User: How can a nanobody grip a site that mixes charged side chains with exposed hydrophobic ones? The target is a DUF5615 domain-containing protein from a Pyrinomonadaceae bacterium.

Target sequence: MKKKILLDHCLDWRLERYLPGHKVVTALDMGWDKVKNGALLSLAEGESFEVFITADQNLQYQQNLSGRTISIIVLVTQRNVLASLIPLAPKVLLTLETIQPGELVEVSA

Starting nanobody: QVQLQESGGGLVQAGGSLRLSCAASGNPRDIEDMGWYRQAPGKEREFVAAIDVDDNTDYADSVKGRFTISRDNAKNTVYLQMNSLKPEDTAVYYCASGPWEYWGQGTQVTVSS

Predicted starting complex, target first:
């Protein structure tokens, strides 16, 4: 099922090449690269984004996700470089098929 | 469009080494990210190593410290140096280029005990 996905600005934008079948927009392209956490999620929901993909593993401890319509996928890697994100893409695609509104799922190798 | 040709496979004893090569031709944008995957009989194709456009690399946990991916951009060739080979490394090794739309025909690596 096609999702509208917001990609955190700290992630390499070329990751979208590995997420076929979805609409991927970066926080940078939206002009939201300086917007933090809860405000970012609220902006994303206002633009009908369904999923936020980030490498910020602390997001779940900093934000109350109760009642949110946007879902979160946290990429867990040792390094935040494209080569390390590429092998996570198949698990991200599988997670996108099952993730529910307001849910946070960690994806790791 | 992209063409990928693997070479360097063969039979080697456990503890040995092999160097695989993948010669790439085609649109430069489509060969910026390159990777190696492998598939053993009856198993799914699995990730081995990747090198991105900035020459950052990453590896599957099962091969870290033993395998090294590298690239010669002048020759459009990606290499996989495989050291300390184990029987479980036996597979057909495939070169892939981005975003994993193009694949080579594969080269057989067989590691005997």
């Amino acid at each position: 099922m096609k999702k509208k996905i917001l990609l955190d600005h700290c992630l390499d934008w070329r990751l979208e090449r590995y997420l076929p079948g979805h609409k991927v927009v970066t926080a940078l392209d939206m002009g939201w690269d300086k917007v933090k956490n809860g405000a970012l999620l609220s902006l994303a929901e206002g633009e009908s984004f369904e999923v936020f993909i980030t490498a910020d593993q602390n997001l779940q401890y900093q934000q109350n996700l109760s009642g949110r319509t946007i879902s979160i996928i946290v990429l867990v890697t040792q390094r935040n470089v494209l080569a390390s994100l590429i092998p996570l893409a198949p698990k991200v695609l599988l997670t996108l098929e099952t993730i529910q509104p307001g849910e946070l799922v960690e994806v790791s190798a | 469009q992209v063409q990928l040709q693997e070479s360097g496979g063969g039979l080697v004893q456990a503890g040995g080494s092999l160097r695989l090569s993948c010669a790439a031709s085609g649109n430069p944008r489509d060969i910026e990210d390159m990777g190696w995957y492998r598939q053993a009989p009856g198993k799914e194709r699995e990730f081995v190593a990747a090198i991105d456009v900035d020459d950052n690399t990453d590896y599957a946990d099962s091969v870290k410290g033993r395998f090294t991916i590298s690239r010669d951009n002048a020759k459009n060739t990606v290499y996989l140096q495989m050291n300390s080979l184990k029987p479980e490394d036996t597979a057909v090794y495939y070169c892939a280029s981005g975003p994993w739309e193009y694949w080579g025909q594969g080269t057989q690596v067989t590691v005997s005990s």

Reply: It has to cover the hydrophobic surface while finding partners for any polar groups it buries. The target presents R14, R17, Y18 and L82 to P90 largely on helices, with D12, Q78, R79 and V81 in loops. Numbering is sequential along each chain, not an antibody scheme. All structures and binding outcomes here are computed, not measured.

User: Each trial is compared with the reference, the best design so far. What does D52F in the binder's CDR2 do?

Reply: It ranks far worse. D52 lies against target L82 and A83 and hydrogen-bonds to their backbone at the start of a helix, where a carboxylate can accept bonds from exposed amides. Phenylalanine cannot do that and needs more room, which may be why the variant has no reliable pose.

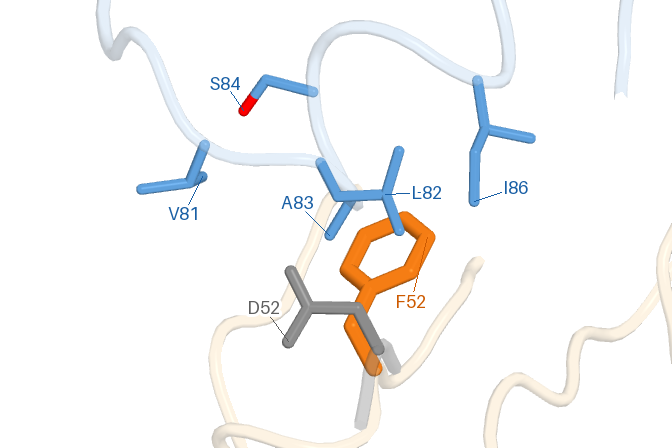
D52F overlaid on the earlier pose near target L82 and A83, with the old side chain gray, the new one orange and target residues blue. In every panel, a dashed line is a polar contact in that particular model; the description keeps to bonds found in a majority of the models.

User: What about D58F in CDR2, together with P99V and W100F in CDR3?

Reply: Predicted binding is greatly reduced. In the reference, D58 touches target A83 and hydrogen-bonds to S84, P99 rests on R17 and Y18, and W100 covers Y18 and I86. The variant cannot be placed with confidence, and the blame cannot be assigned to any one mutation.

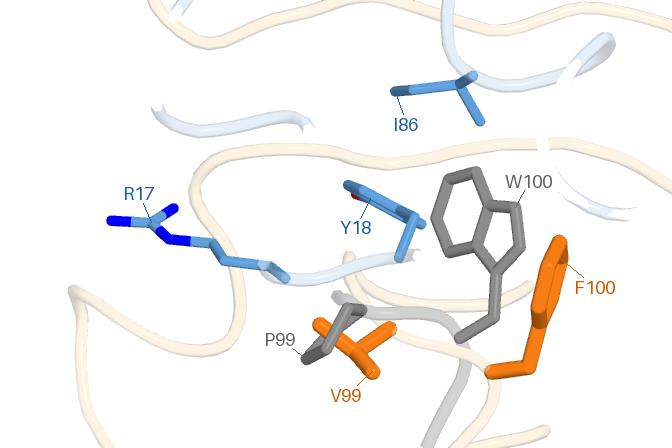
P99V and W100F overlaid on the earlier pose beside target R17, Y18 and I86.

User: And D33I in CDR1?

Reply: It is predicted to be very harmful. D33 hydrogen-bonds to target Y18 and sits against I86. Isoleucine might suit I86, but it offers the tyrosine no polar partner, and no convincing complex emerges.

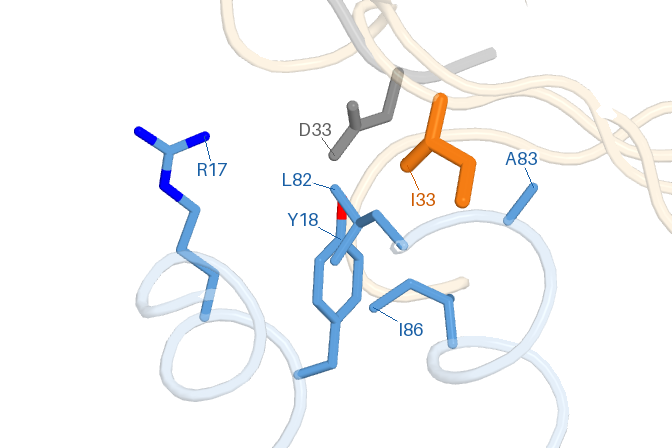
D33I near target Y18 and I86.

User: How does D52S fare?

Reply: It comes out far behind in the prediction, with an uncertain pose. Serine is small and polar, so excess bulk cannot explain both results at this position. The backbone of target L82 and A83 probably favors aspartate's reach and charge.

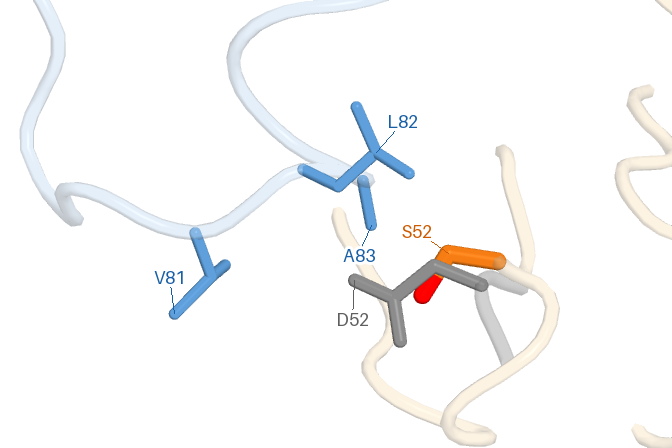
D52S beside target V81, L82 and A83.

User: Suppose D33S, V53M and P99F are combined.

Reply: The combination ranks far worse. It replaces the aspartate bonded to target Y18, the CDR2 valine lying on R14 and the proline against R17 and Y18. Without a dependable pose or separate tests, their effects cannot be untangled.

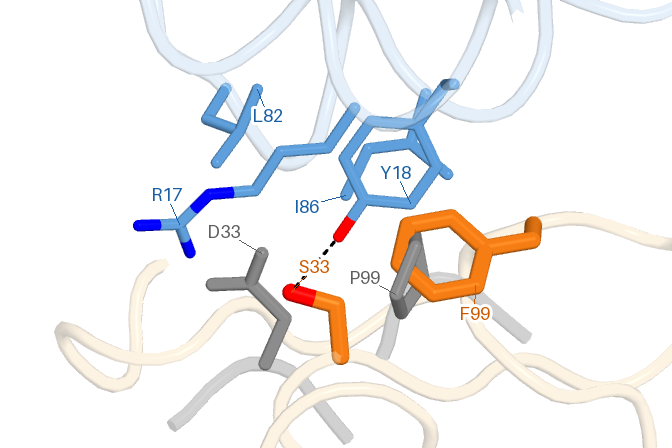
D33S and P99F near target R17, Y18 and I86.

User: What happens with N56V in CDR2?

Reply: Predicted binding is sharply reduced. N56 rests on target V81, so a hydrophobic replacement looks reasonable, yet the model finds no firm placement. Valine branches close to the backbone and may fit this loop poorly.

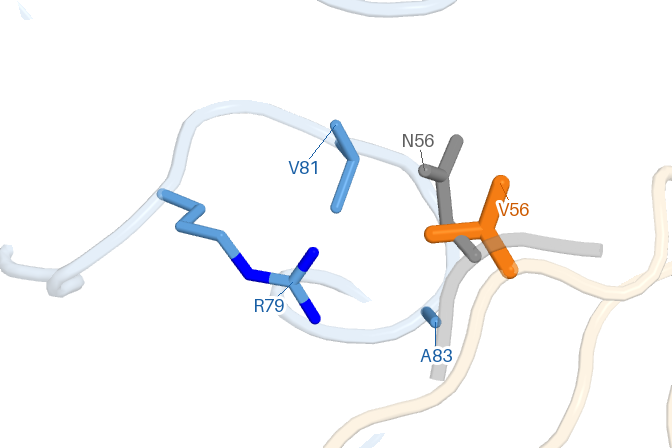
N56V near target R79, V81 and A83.

User: What does D33G do?

Reply: This mutation also ranks far worse, and the binding mode is unresolved. Glycine removes the side chain that meets target Y18 and I86, and it may loosen CDR1 as well.

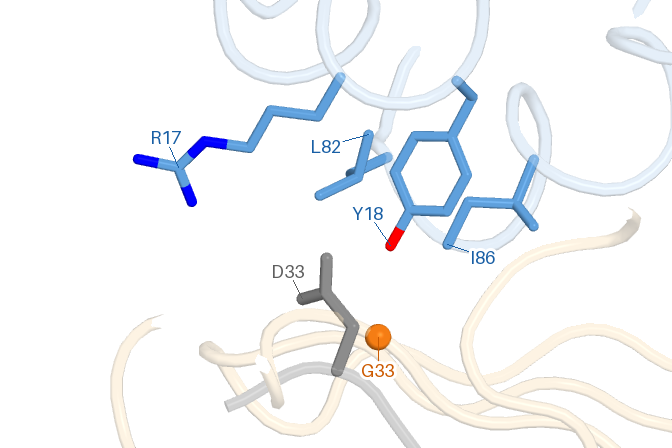
D33G near target Y18 and I86.

User: And D33N?

Reply: It is predicted to be strongly harmful, again without a trustworthy pose. Asparagine keeps nearly the same shape and can still hydrogen-bond, but it is neutral. Taken with isoleucine and glycine, this suggests that the spot by target Y18 favors the carboxylate itself, perhaps helped by the nearby positive charge of R17.

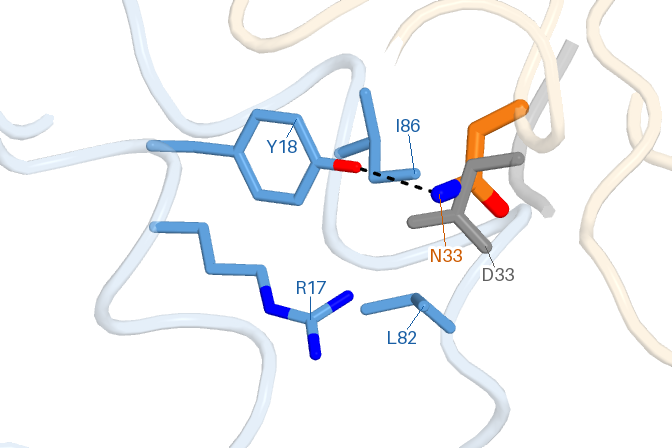
D33N beside target R17, Y18 and I86.

User: What about N56L?

Reply: It comes out well behind in the prediction. Leucine branches farther from the backbone than valine, yet it gives no credible arrangement against target V81 either. Hydrophobicity alone is evidently not enough here.

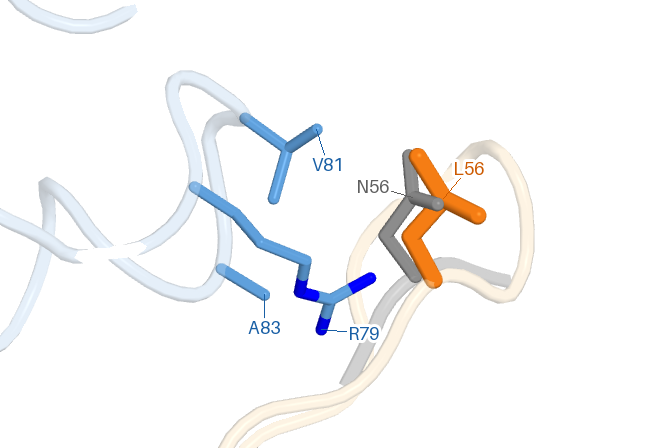
N56L near target R79 and V81.

User: How does D58A in CDR2 compare?

Reply: It ranks better and becomes the reference. Alanine keeps the contact with target A83 and S84 while giving up the hydrogen bond to S84. That bond may not have repaid the cost of pulling a carboxylate out of water, whereas a methyl group fits against these small residues with little penalty.

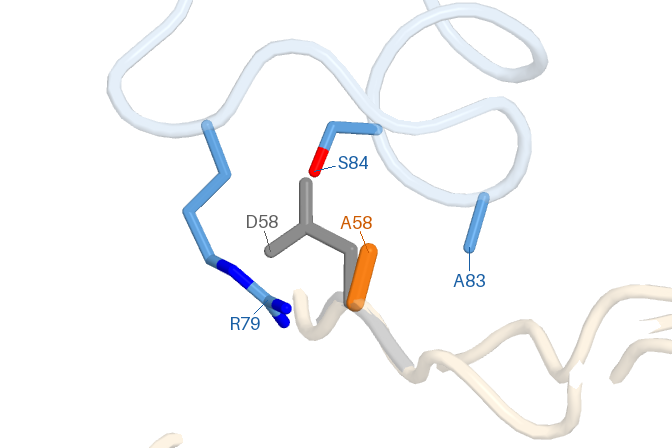
D58A against target A83 and S84.

User: With A58 in place, what does N56H do?

Reply: Predicted binding is essentially unchanged, so the reference stays. In this background N56 hydrogen-bonds to target R79 as well as touching V81. Histidine keeps only the V81 contact, which suggests the bond is dispensable. Elsewhere, binder R29 ends up near the similarly charged target R17.

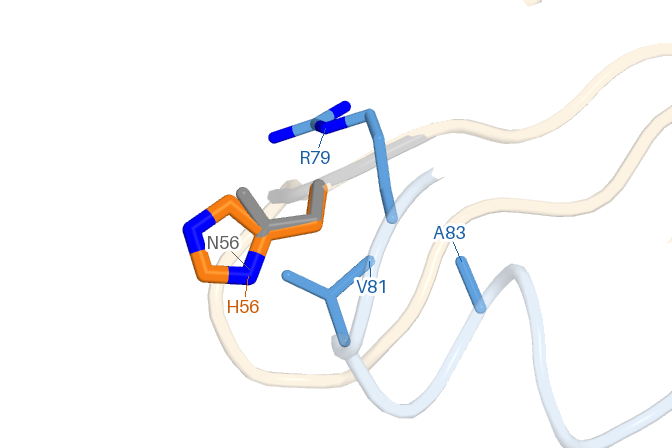
N56H near target R79 and V81.

User: And T57I, next door?

Reply: It is predicted to be harmless, but brings no gain and is not kept. Threonine and isoleucine both hydrogen-bond to target R79 through the binder's backbone, which probably explains why the swap matters so little.

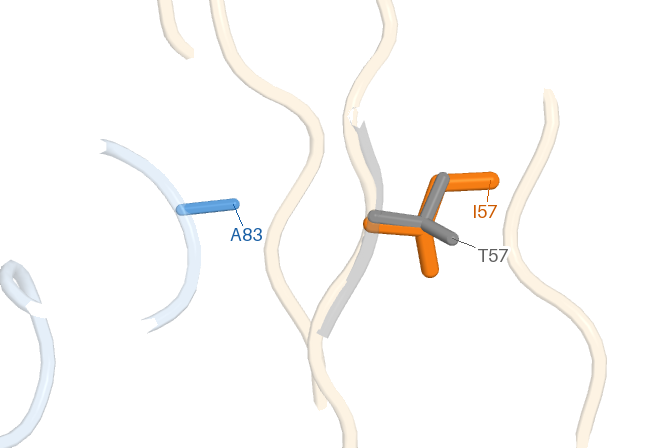
T57I with target A83 nearby.

User: What if T57S and A58F are joined by G98E in CDR3?

Reply: Together they rank far worse, and the pose becomes unreliable. In the reference, T57 bonds to target R79, A58 lies on A83 and S84, and the backbone of G98 bonds to Y18. Both sets containing F58 fare badly, hinting at crowding, but neither isolates it.

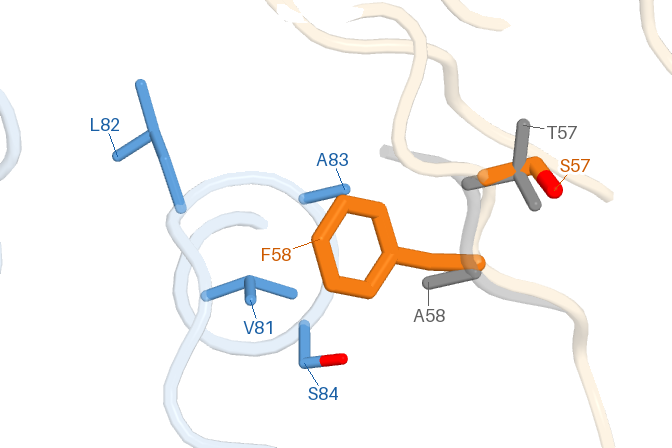
A58F and T57S overlaid on the earlier pose near target V81, A83 and S84.

User: How about N56I?

Reply: Predicted binding is greatly reduced. The asparagine's contacts with target R79 and V81 give way to no well-defined complex. Histidine loses the R79 bond at no apparent cost, so isoleucine's branched, nonpolar shape is the likelier trouble.

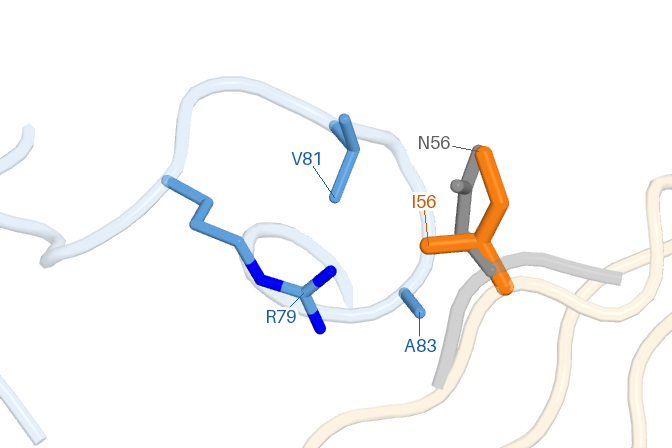
N56I near target R79 and V81.

User: What does G98F do?

Reply: It comes out ahead in the prediction and is carried forward alongside A58. Glycine's backbone hydrogen bond to target Y18 is replaced by a ring lying against Y18 and I86. Covering this hydrophobic patch plausibly supplies the gain, although binder W100 loses contact with both residues. Framework K64 also picks up a hydrogen bond to target Q78.

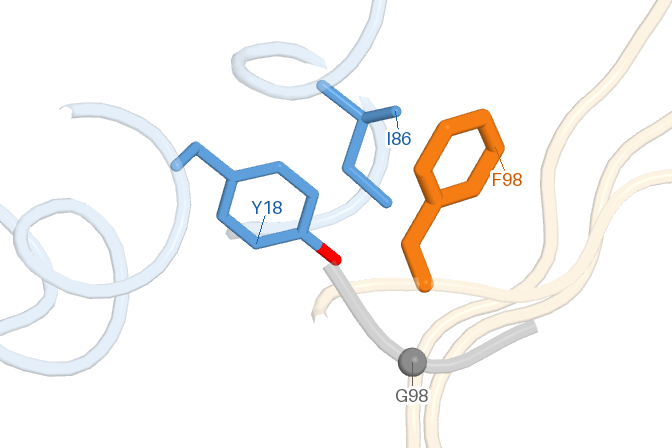
G98F against target Y18 and I86.

User: And P99S on that reference?

Reply: It is predicted to be very harmful. Proline sits against target R17 and Y18, while serine hardly reaches them. Binder F98 loses Y18 too, and a new salt bridge from binder D33 to target R17 does not compensate. Proline probably provides both a contact surface and the stiffness that positions its neighbor.

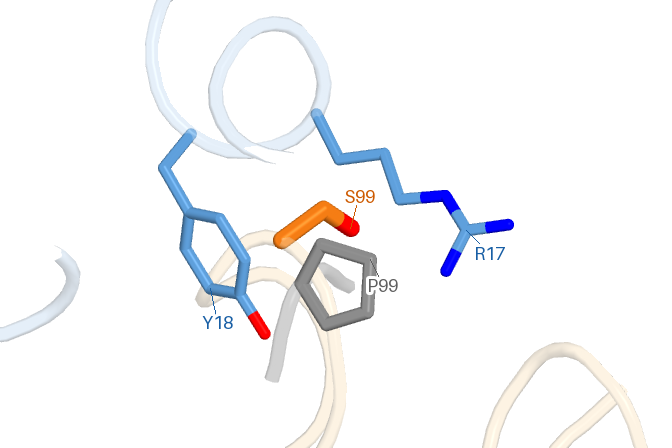
P99S near target R17 and Y18.

User: What does N56L do now that F98 and A58 are present?

Reply: It ranks worse, though by less than before, and is dropped. Leucine touches target V81 but cannot hydrogen-bond to R79. Since histidine also lacks that bond, the contacts do not fully explain the decline.

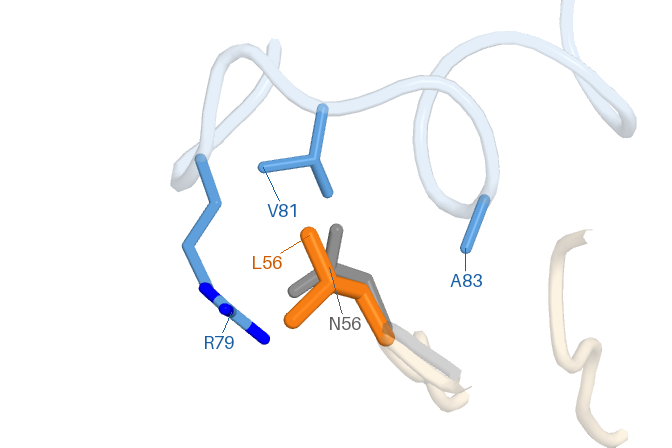
N56L beside target R79, V81 and A83.

User: What about D54Q and N56M in CDR2, with F98L?

Reply: Predicted binding is improved, and this becomes the reference. D54 forms a salt bridge with target R14 but sits near the negative D12. Glutamine only grazes them, giving up both attraction and repulsion. Flexible, unbranched methionine keeps the V81 contact without the R79 bond.

L98 still covers target Y18 and I86, and its smaller size may make room for binder W100, which regains Y18 and reaches P90. Binder V53 also returns to target R14. These are possible explanations, since none of the mutations is tested alone.

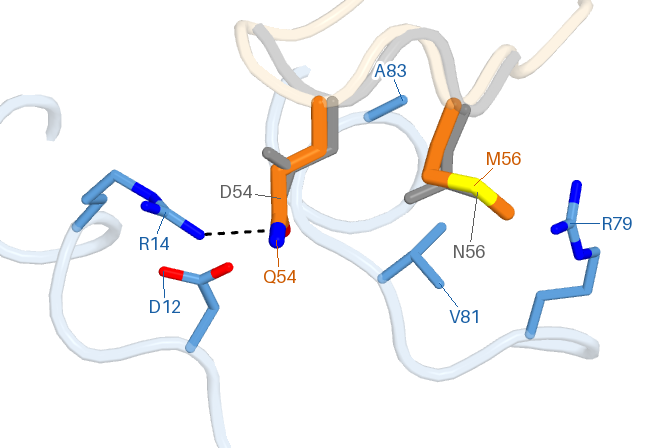
D54Q and N56M near target D12, R14, R79 and V81.

User: Which design is best overall?

Reply: That last one, which carries D54Q, N56M, D58A and G98L relative to the start. It ranks far better than the starting nanobody, and its interface is modelled with confidence.

Final nanobody: QVQLQESGGGLVQAGGSLRLSCAASGNPRDIEDMGWYRQAPGKEREFVAAIDVQDMTAYADSVKGRFTISRDNAKNTVYLQMNSLKPEDTAVYYCASLPWEYWGQGTQVTVSS

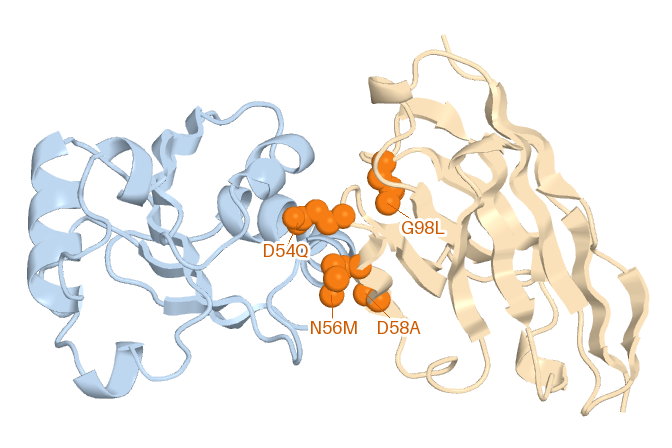
The whole final complex, with the target pale blue, the binder pale orange and side chains that differ from the start as orange spheres.

User: So what does this target want from a binder?

Reply: The predictions favor aspartate at binder position 33, facing target Y18, and at 52, facing the backbone around A83. Every replacement tried at either is strongly disfavored. They also favor a small alanine at 58 against target A83 and S84, a hydrophobic side chain at 98 over Y18 and I86, and proline at 99 beside Y18.

Around these, the modelled interface pairs binder E32 with target R17, V53 with R14, framework F47 with P87, and W100 with Y18 and P90, though their individual contributions are untested. Position 57 binds target R79 through its backbone and accepts threonine or isoleucine. Position 56, against target V81, accepts asparagine or histidine, while methionine there and glutamine at 54 are supported only in combination.

The predictions argue against valine, isoleucine or leucine at 56 and serine at 99, and more tentatively against a large ring at 58. They also caution against treating all polar contacts alike, since D58 is better replaced while D33 and D52 are best kept.